Varying an antibody Fv against the chaperone SycN

The target is the chaperone protein SycN from Yersinia enterocolitica serotype O:8 / biotype 1B: MSWIEPIISHFCQDLGVPTSSPLSPLIQLEMAQSGTLQLEQHGATLTLWLARSLAWHRCEDAMVKALTLTAAQKSGTLPLRAGWLGESQLVLFVSLDERSLTLPLLHQAFEQLLRLQQEVLAP

The starting Fv, with its heavy and light chains each numbered sequentially: VH: QVQLVQSGAEVKKPGASVKVSCKGSGYTFTDYRIHWVRQAPGQRLEWIGEILLKYEILYYNQKFKGRVTLTVDISASTAYMELSSLRSEDTAVYYCARSHYIPNPEDYEEVWGQGTLVTVSS VL: DVVMTQSPLSLPVTPGEPASISCRSSQSLVDSDGFNNLNWYLQKPGQSPQLLIYGASNRASGVPDRFSGSGSGTDFTLKISRVEAEDVGVYYCMQRREYPPTFGQGTKVEIK

A model of the two together, with the target as the first chain:
């Protein structure tokens, strides 16, 4: 969807990340502590995926907390979801409607995913 | 006043690893990128990789991927570059540099460390 | 990787005279905002590189007015209006449009 590409490009620019022209349909960022962020365009939806590998002793508690926290969603927050990839990757994600996508919403989505990950992994 | 201070020169044998530190001073460290560049004797500058400090986003030159690791200790305002499986061609001066990660601020600045000589010899 | 080509590679100069250094990239450095992702650096003998020009034409803080940059797309020029003895060293252009950022070969400026 070419009309949201300026929004995605500006988001990447705000993070200090150069982008190609045209944009890849899957954009991937690696973070030293938080794992991998992927931005994926599919249909009329932009999905942000935040994936992080966990030590084996963290997985059970993290699974319980992730399911608990995502089930207890509050009014005014984005509908964050949790899942697993394989045995040890915690995946947090949110889907955004392209028709209402704005640069502030994209930043909000990213920051809420990071905050949720921190809450899941807190002792 | 902004200053980047790097760790001292190192002499290493082939196959070893080296970890170079880059300490920021005089400001909060987190709103910048730290990038690493090396210069072998008589050669052009070569970019190794960078870490964008706010979210610790990492980029590596594929030439070094698998051998280089960039990290940061935010509380110490110190960035690190570790290069493993050293070879004689890794002999170079290694620099860290800090810049704003927004390409076009009104007061764009870039500050370089003093450089760290790493010598790899058998 | 984007190839950066500088000319000349060696530039003997007489103090007080102008100097000009060319840099060419193997692909356009202009982003979607019209910004040219090209920097110029000076590495004085025995020192770290220092930023002179960013975005092709913007002088970095503290850089004297005698330095100016121009160009767009793939062809860029650094000019020194009146060379001083302290300007000796190796000048590099660098692109940051594509990962990995890449440098030119360098242009050694020296007093003849």
């Amino acid at each position: 969807m070419s009309w949201i590409e300026p929004i995605i490009s500006h988001f990447c620019q705000d993070l200090g990340v150069p982008t190609s022209s045209p944009l890849s349909p899957l954009i991937q960022l690696e973070m030293a502590q938080s794992g991998t962020l992927q931005l994926e365009q599919h249909g009329a939806t932009l999905t942000l995926w935040l994936a992080r590998s966990l030590a084996w002793h963290r997985c059970e508690d993290a699974m319980v907390k992730a399911l608990t926290l995502t089930a207890a969603q509050k009014s005014g927050t984005l509908p964050l979801r949790a899942g697993w990839l394989g045995e040890s990757q915690l995946v947090l994600f949110v889907s955004l409607d392209e028709r209402s996508l704005t640069l502030p919403l994209l930043h909000q989505a990213f920051e809420q995913l990071l905050r949720l990950q921190q809450e899941v992994l807190a002792p | 006043q902004v200053q980047l201070v790097q760790s001292g020169a190192e002499v290493k044998k082939p196959g070893a690893s080296v970890k170079v530190s880059c300490k920021g001073s005089g400001y909060t460290f987190t709103d910048y990128r730290i990038h690493w560049v090396r210069q072998a004797p008589g050669q052009r500058l070569e970019w190794i990789g960078e870490i964008l400090l706010k979210y610790e986003i990492l980029y590596y030159n594929q030439k070094f991927k698998g051998r280089v690791t960039l990290t940061v200790d935010i509380s110490a305002s110190t960035a690190y570059m570790e290069l493993s499986s050293l070879r004689s061609e890794d002999t170079a001066v290694y620099y860290c540099a800090r810049s704003h990660y927004i390409p076009n601020p009104e007061d764009y600045e870039e500050v370089w460390g003093q450089g760290t000589l790493v010598t790899v010899s058998s | 990787d984007v190839v950066m080509t500088q000319s000349p590679l060696s530039l003997p100069v007489t103090p007080g005279e102008p100097a000009s250094i060319s840099c060419r990239s193997s692909q356009s450095l202009v982003d979607s905002d019209g910004f040219n992702n090209l920097n110029w650096y000076l590495q004085k003998p025995g020192q770290s590189p220092q930023l002179l020009i960013y975005g092709a034409s913007n002088r970095a803080s503290g850089v004297p007015d005698r330095f100016s940059g121009s160009g767009s797309g793939t062809d860029f020029t650094l000019k020194i209006s009146r060379v001083e003895a302290e300007d000796v060293g190796v000048y590099y252009c660098m692109q940051r449009r594509e990962y990995p950022p890449t440098f030119g070969q360098g242009t050694k400026v020296e007093i003849k």

All structures and binding effects here come from computation rather than measurement.

Should heavy E56Y/Y101N be avoided?

Prediction: Yes, binding drops sharply. In the starting sequence, heavy E56 pairs backbone to backbone with target A32, and heavy Y101 rests against target L15 and G16. The candidate has no reliable bound structure, so the damage cannot be traced to either mutation.

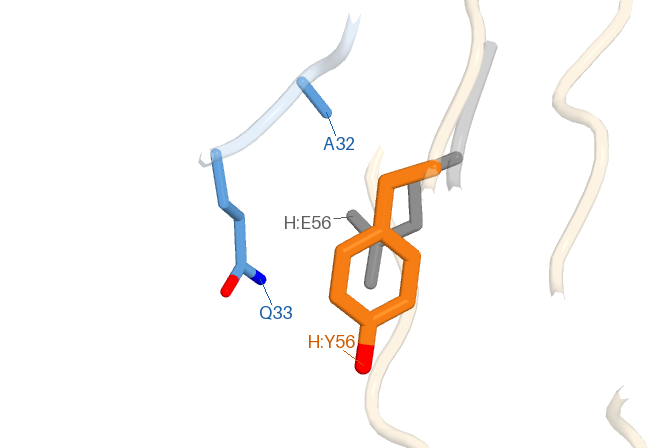
Heavy E56Y near target A32 and Q33, with the old side chain gray, the new one orange and target residues blue. The close-ups each come from a single predicted structure, whose polar contacts are dashed; the description keeps to bonds found in a majority of the models.

Does heavy Y101K with light S32F give better affinity than the parent sequence has?

Prediction: Yes, better affinity. Heavy K101 trades the tyrosine's packing for a hydrogen bond to the backbone of target D14. Light F32 lies against target S9, where serine made no lasting contact. Either change could explain the gain, and both enter the parent sequence.

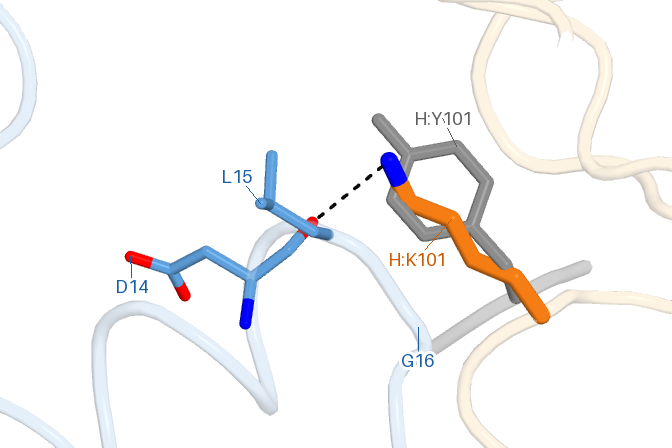
Heavy Y101K beside target D14, L15 and G16.

Does heavy I57L/I102Y weaken the interaction?

Prediction: Yes, it weakens it greatly. Heavy I57 sits against the hydrophobic target residues L15 and V17, while heavy I102 only grazes target Q13. The candidate cannot be placed with confidence, leaving the cause unresolved.

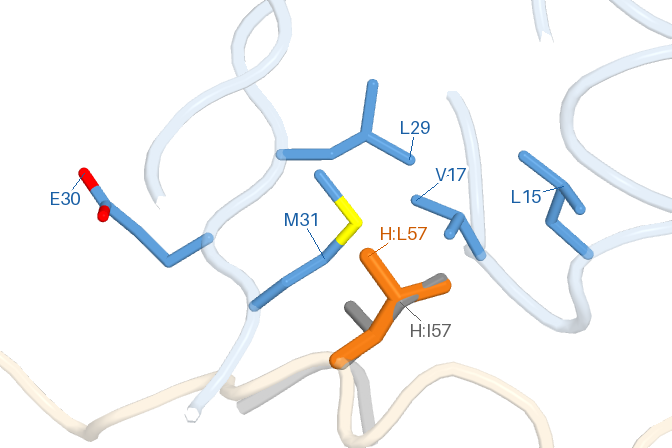
Heavy I57L among target L15, V17, L29, E30 and M31.

If the binder carried light D31L, would binding get stronger?

Prediction: No, it would weaken considerably instead. Light D31 just reaches target Q13, and leucine finds no stable contact. Heavy I57 also loses target L15, although other contacts appear. These shifts hardly explain so large a loss; perhaps the aspartate helps shape its loop.

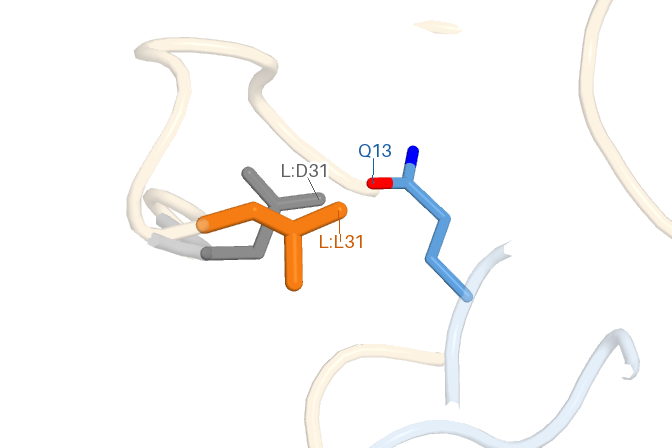
Light D31L beside target Q13.

Is the light F32S/D33Y variant a weaker or stronger partner for the target?

Prediction: Weaker, it appears. Light Y33 keeps the aspartate's hydrogen bonds to target H10 and Q13 and adds packing against the latter. However, light S32 gives up target S9, and heavy R33 loses its hydrogen bond to the backbone of target G16. Those losses may outweigh the extra packing.

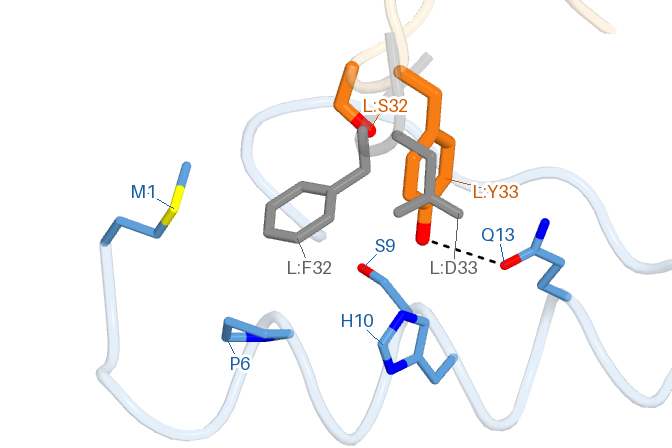
Light F32S/D33Y with target M1, P6, S9, H10 and Q13.

Should heavy Y55V be avoided?

Prediction: Yes, binding falls steeply. Heavy Y55 nestles against target L15, F110, E111 and L114 and hydrogen-bonds to that glutamate. With valine, no dependable binding mode emerges. Its short side chain probably cannot span this largely hydrophobic patch, and it has no hydroxyl to offer.

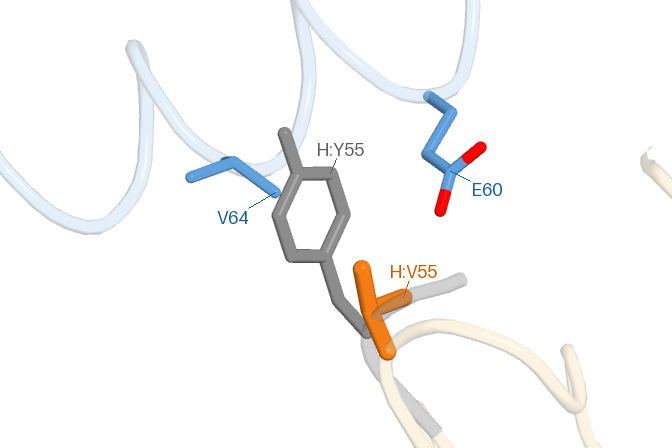
Heavy Y55V with target E60 and V64, the old binder overlaid on the new pose.

Does heavy R33N/E56F improve on the affinity of the parent sequence?

Prediction: No, affinity is much poorer. Heavy R33 and E56 hydrogen-bond to the target backbone at G16 and A32, respectively. Asparagine may be too short to replace arginine, but the candidate's structure is uncertain and neither mutation is tested alone.

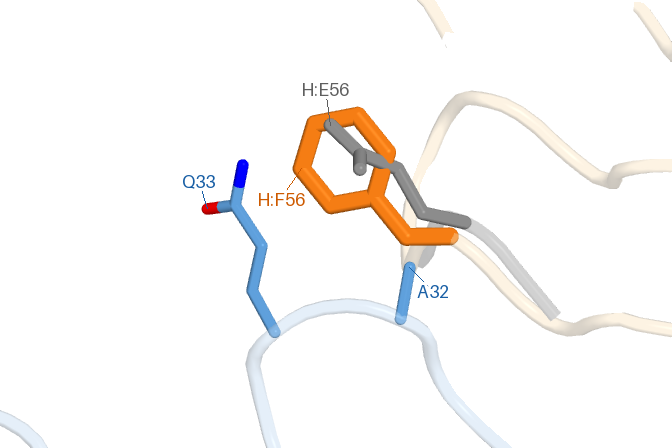
Heavy E56F beside target A32 and Q33.

Does heavy I57L/K101Q loosen the binder's hold on the target?

Prediction: No, the interaction is essentially unaffected. Heavy L57 keeps target L15 and exchanges target V17 for L29 and M31. Heavy Q101 bonds to the target backbone at L15 instead of D14. Each mutation preserves the general character of its contact, which may explain the tie. The parent sequence stays as it is.

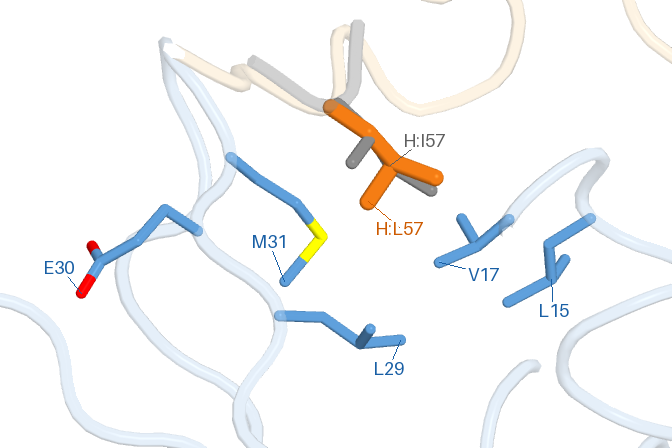
Heavy I57L with target L15, V17, L29, E30 and M31.

If the binder carried heavy Y55L and light Y99M, would it bind more strongly?

Prediction: No, it would bind far more weakly. Two aromatic rings go at once: heavy Y55 from the patch around target F110, and light Y99 from target P18. Flexible nonpolar side chains may be poor substitutes, though there is no trustworthy complex to show which loss matters more.

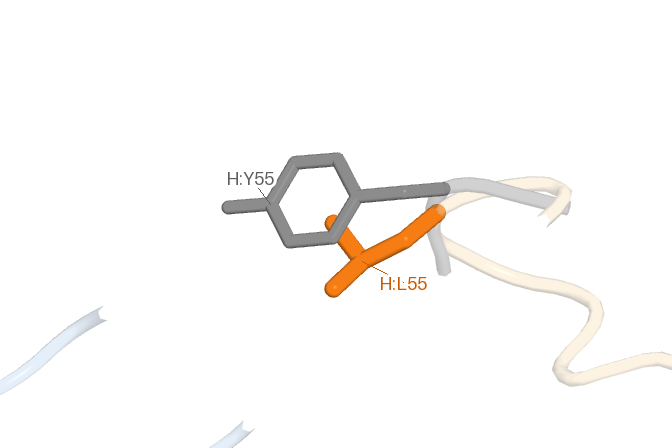
Heavy Y55L, the old binder overlaid on the new pose, with no target residue near enough to draw.

Does heavy K101S with light F32W make a weaker or stronger partner?

Prediction: Weaker, it appears. Light W32 lies against target H10 and Q13 rather than S9, and hydrogen-bonds to the glutamine. Heavy S101 loses the bond to target D14 and merely brushes target L15 and G16, while heavy I57 slips off target L15. Serine's short reach is a plausible cause, but the tryptophan could contribute.

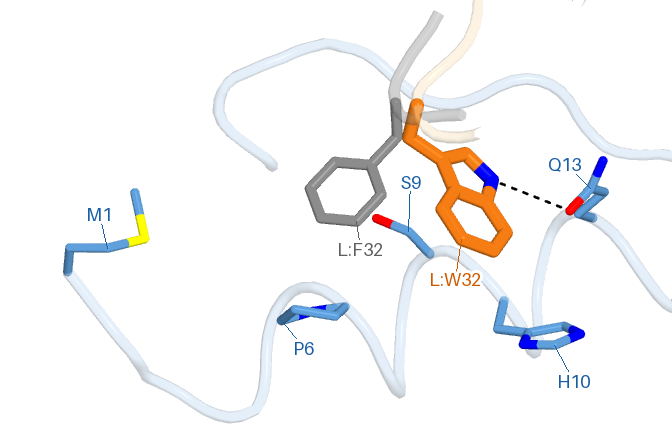
Light F32W with target M1, P6, S9, H10 and Q13.

Should heavy K101L be avoided?

Prediction: Yes, binding drops. Leucine settles against target L15 and G16, but its side chain cannot replace lysine's hydrogen bond to target D14. Among other shifts, light R97 loses its bond to the backbone of target T19. This single mutation suggests that a polar tip suits the site better than hydrophobic packing alone.

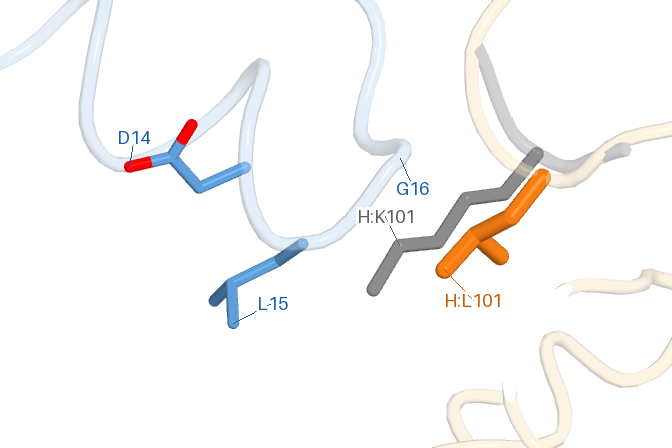
Heavy K101L beside target D14, L15 and G16.

Does light R97T/Y99F give better affinity than the parent sequence has?

Prediction: No, poorer affinity. Light T97 only skims target P18, T19 and S20, without arginine's hydrogen bond, and light F99 does not keep tyrosine's hold on target P18. Heavy R33 also loses its bond to target G16. New heavy-chain packing at target E30 and M31 apparently fails to compensate.

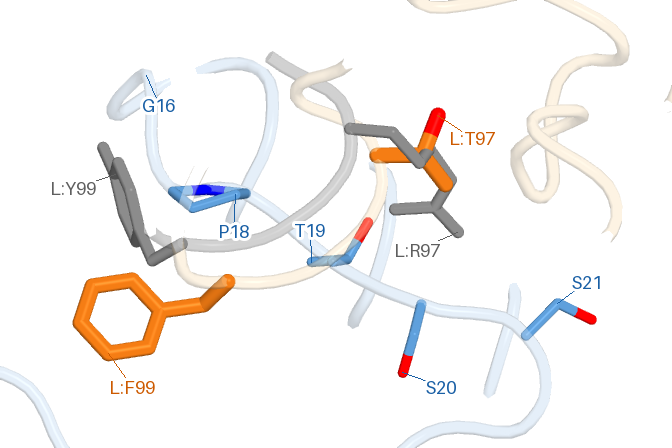
Light R97T/Y99F with target G16, P18, T19, S20 and S21.

Does heavy I57A weaken the interaction?

Prediction: Yes, severely. Alanine leaves just a methyl group where isoleucine met target L15 and V17, and no convincing bound arrangement remains. The position seems to need enough hydrophobic bulk to fill that space.

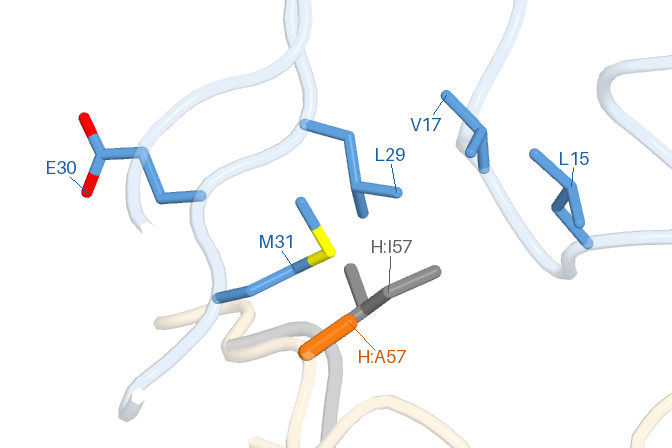
Heavy I57A among target L15, V17, L29, E30 and M31.

If the binder carried heavy E56L/L58Y, would binding get stronger?

Prediction: No, it would weaken greatly instead. Heavy E56 and L58 pair with the target backbone at A32 and E30, much as neighbouring strands do, and both touch that alanine. Side chains can disturb such pairing through crowding or backbone preference, but this candidate's placement is too uncertain to confirm that.

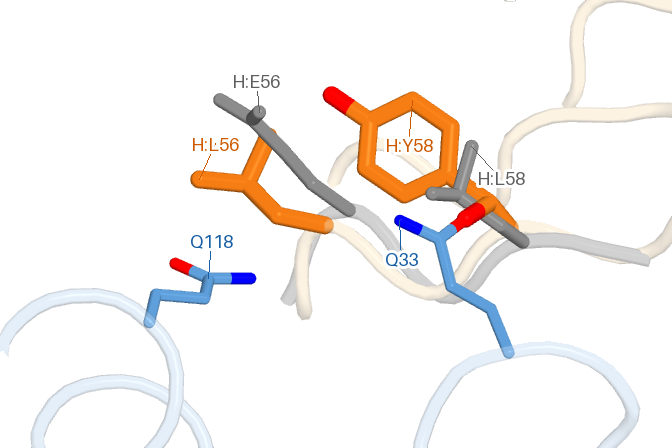
Heavy E56L/L58Y with target Q33 and Q118, the old binder overlaid on the new pose.

Is the heavy L52I variant a weaker or stronger partner for the target?

Prediction: Stronger, it appears. Both side chains rest on target G16, so the contacts do not explain the gain. Branching closer to the backbone may fit better against the glycine or steady the binder's loop. Heavy I52 joins the parent sequence.

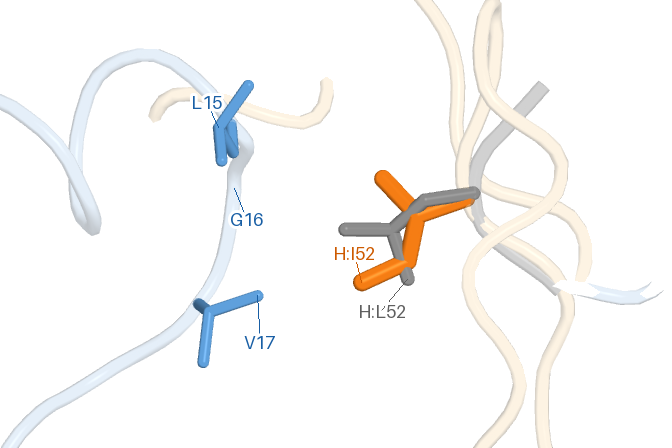
Heavy L52I beside target L15, G16 and V17.

Should heavy E56L with light P101Y be avoided?

Prediction: Not necessarily; the pair is neutral. Heavy L56 keeps the backbone bond to target A32, which needs no particular side-chain group, and also touches target Q33. Light Y101 grazes target G16 and P18, where proline had no persistent contact. Elsewhere, some packing is gained and some lost. Neither mutation is carried forward from this candidate.

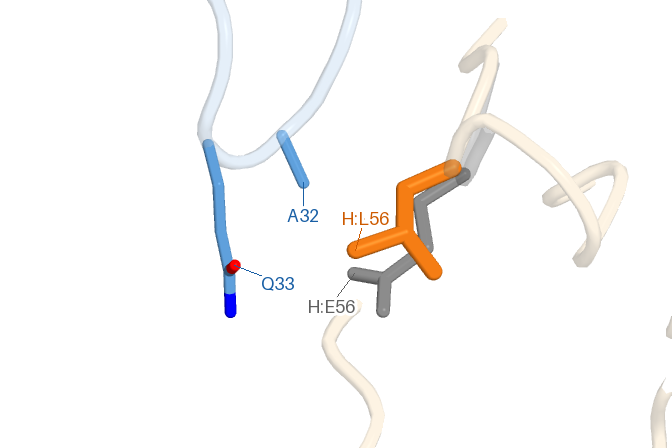
Heavy E56L beside target A32 and Q33.

Does heavy E56V with light F32S raise affinity above that of the parent sequence?

Prediction: No, affinity is far poorer. Heavy V56 retains the contacts with target A32, but light S32 scarcely reaches target S9, and light D33 switches its hydrogen bond from target H10 to Q13. Losing the phenyl ring may matter, although these modest changes leave the size of the drop unexplained.

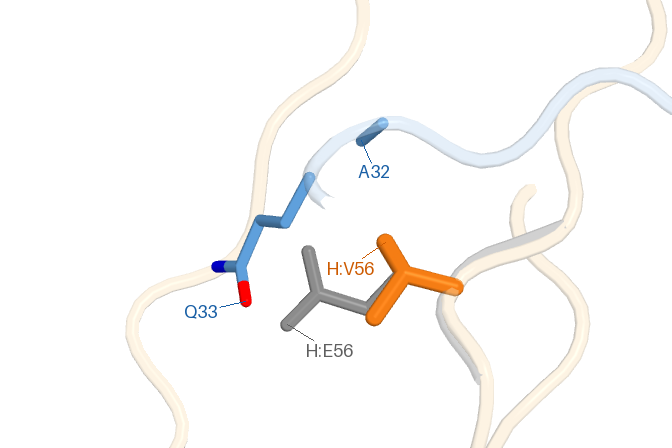
Heavy E56V beside target A32 and Q33.

Does light F32N/Y99M weaken the interaction?

Prediction: Yes, it weakens it. Light N32 hydrogen-bonds to target S21 instead of covering target S9, and light M99 makes only glancing contact with target P18. Heavy-chain contacts rearrange too, with heavy R33 losing its bond to target G16. The new polar contact seems a poor trade for the rings.

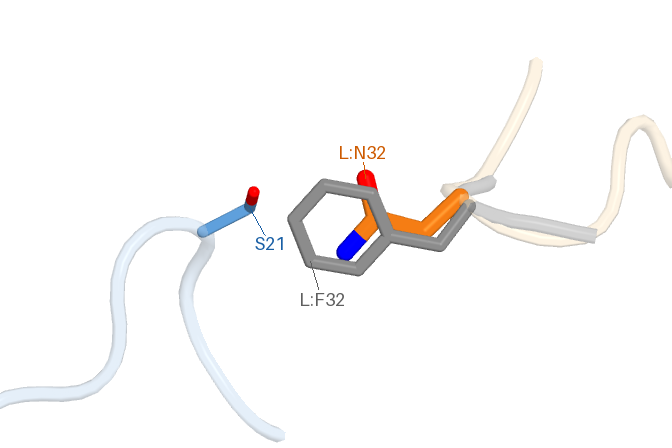
Light F32N with target S21, the old binder overlaid on the new pose.

If the binder carried light R96N/P101Y, would binding get stronger?

Prediction: Yes, it would get stronger. Light N96, like the arginine, only brushes target P18, and light Y101 adds faint contact with target G16 and P18. Light F32 now reaches target P6 and light D33 gains a bond to target Q13, while heavy Y59 leaves target V17. The benefit may therefore be indirect, and neither mutation can take sole credit. Both are kept.

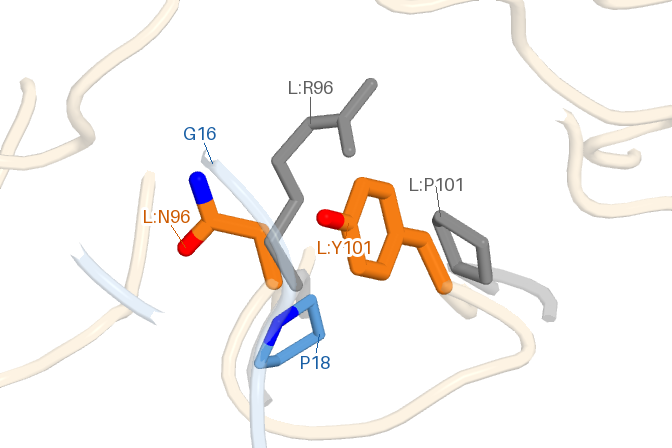
Light R96N/P101Y beside target G16 and P18.

The best design overall carries heavy L52I/Y101K and light S32F/R96N/P101Y. Its interface is modelled with confidence, and it is predicted to bind far better than the start.

Its sequence is: VH: QVQLVQSGAEVKKPGASVKVSCKGSGYTFTDYRIHWVRQAPGQRLEWIGEIILKYEILYYNQKFKGRVTLTVDISASTAYMELSSLRSEDTAVYYCARSHKIPNPEDYEEVWGQGTLVTVSS VL: DVVMTQSPLSLPVTPGEPASISCRSSQSLVDFDGFNNLNWYLQKPGQSPQLLIYGASNRASGVPDRFSGSGSGTDFTLKISRVEAEDVGVYYCMQNREYPYTFGQGTKVEIK

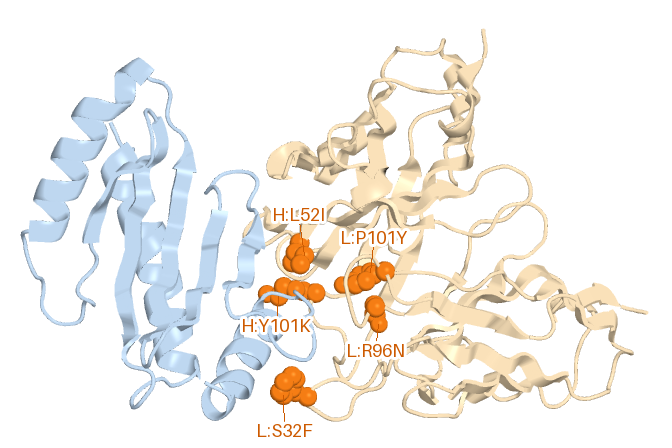
The whole final complex, with the target pale blue, the binder pale orange and side chains that differ from the start as orange spheres.

The predictions favor a binder that covers target L15, G16 and V17 and hydrogen-bonds to exposed backbone nearby. On the heavy chain, that means tyrosine at 55 against target L15, F110 and L114, a sizeable aliphatic residue at 57, and isoleucine at 52 with arginine at 33 over target G16. Heavy 56 and 58 supply backbone pairing, with glutamate and leucine the best-supported choices. Heavy 101 seems to prefer a long side chain with a polar tip, although in the final model its lysine rests on target L15 without the earlier hydrogen bond.

On the light chain, the predictions favor F32 against target P6 and S9, D33 bonding to target H10 and Q13, R97 reaching the backbone of target T19, and Y99 on target P18, with light N96 and Y101 taken as a pair. They argue against shrinking heavy 55 or 57 and against leucine at light 31 or heavy 101. Less firmly, because those mutations came in pairs, they also discourage aromatic residues at heavy 56 or 58 and removing the rings at light 32 and 99.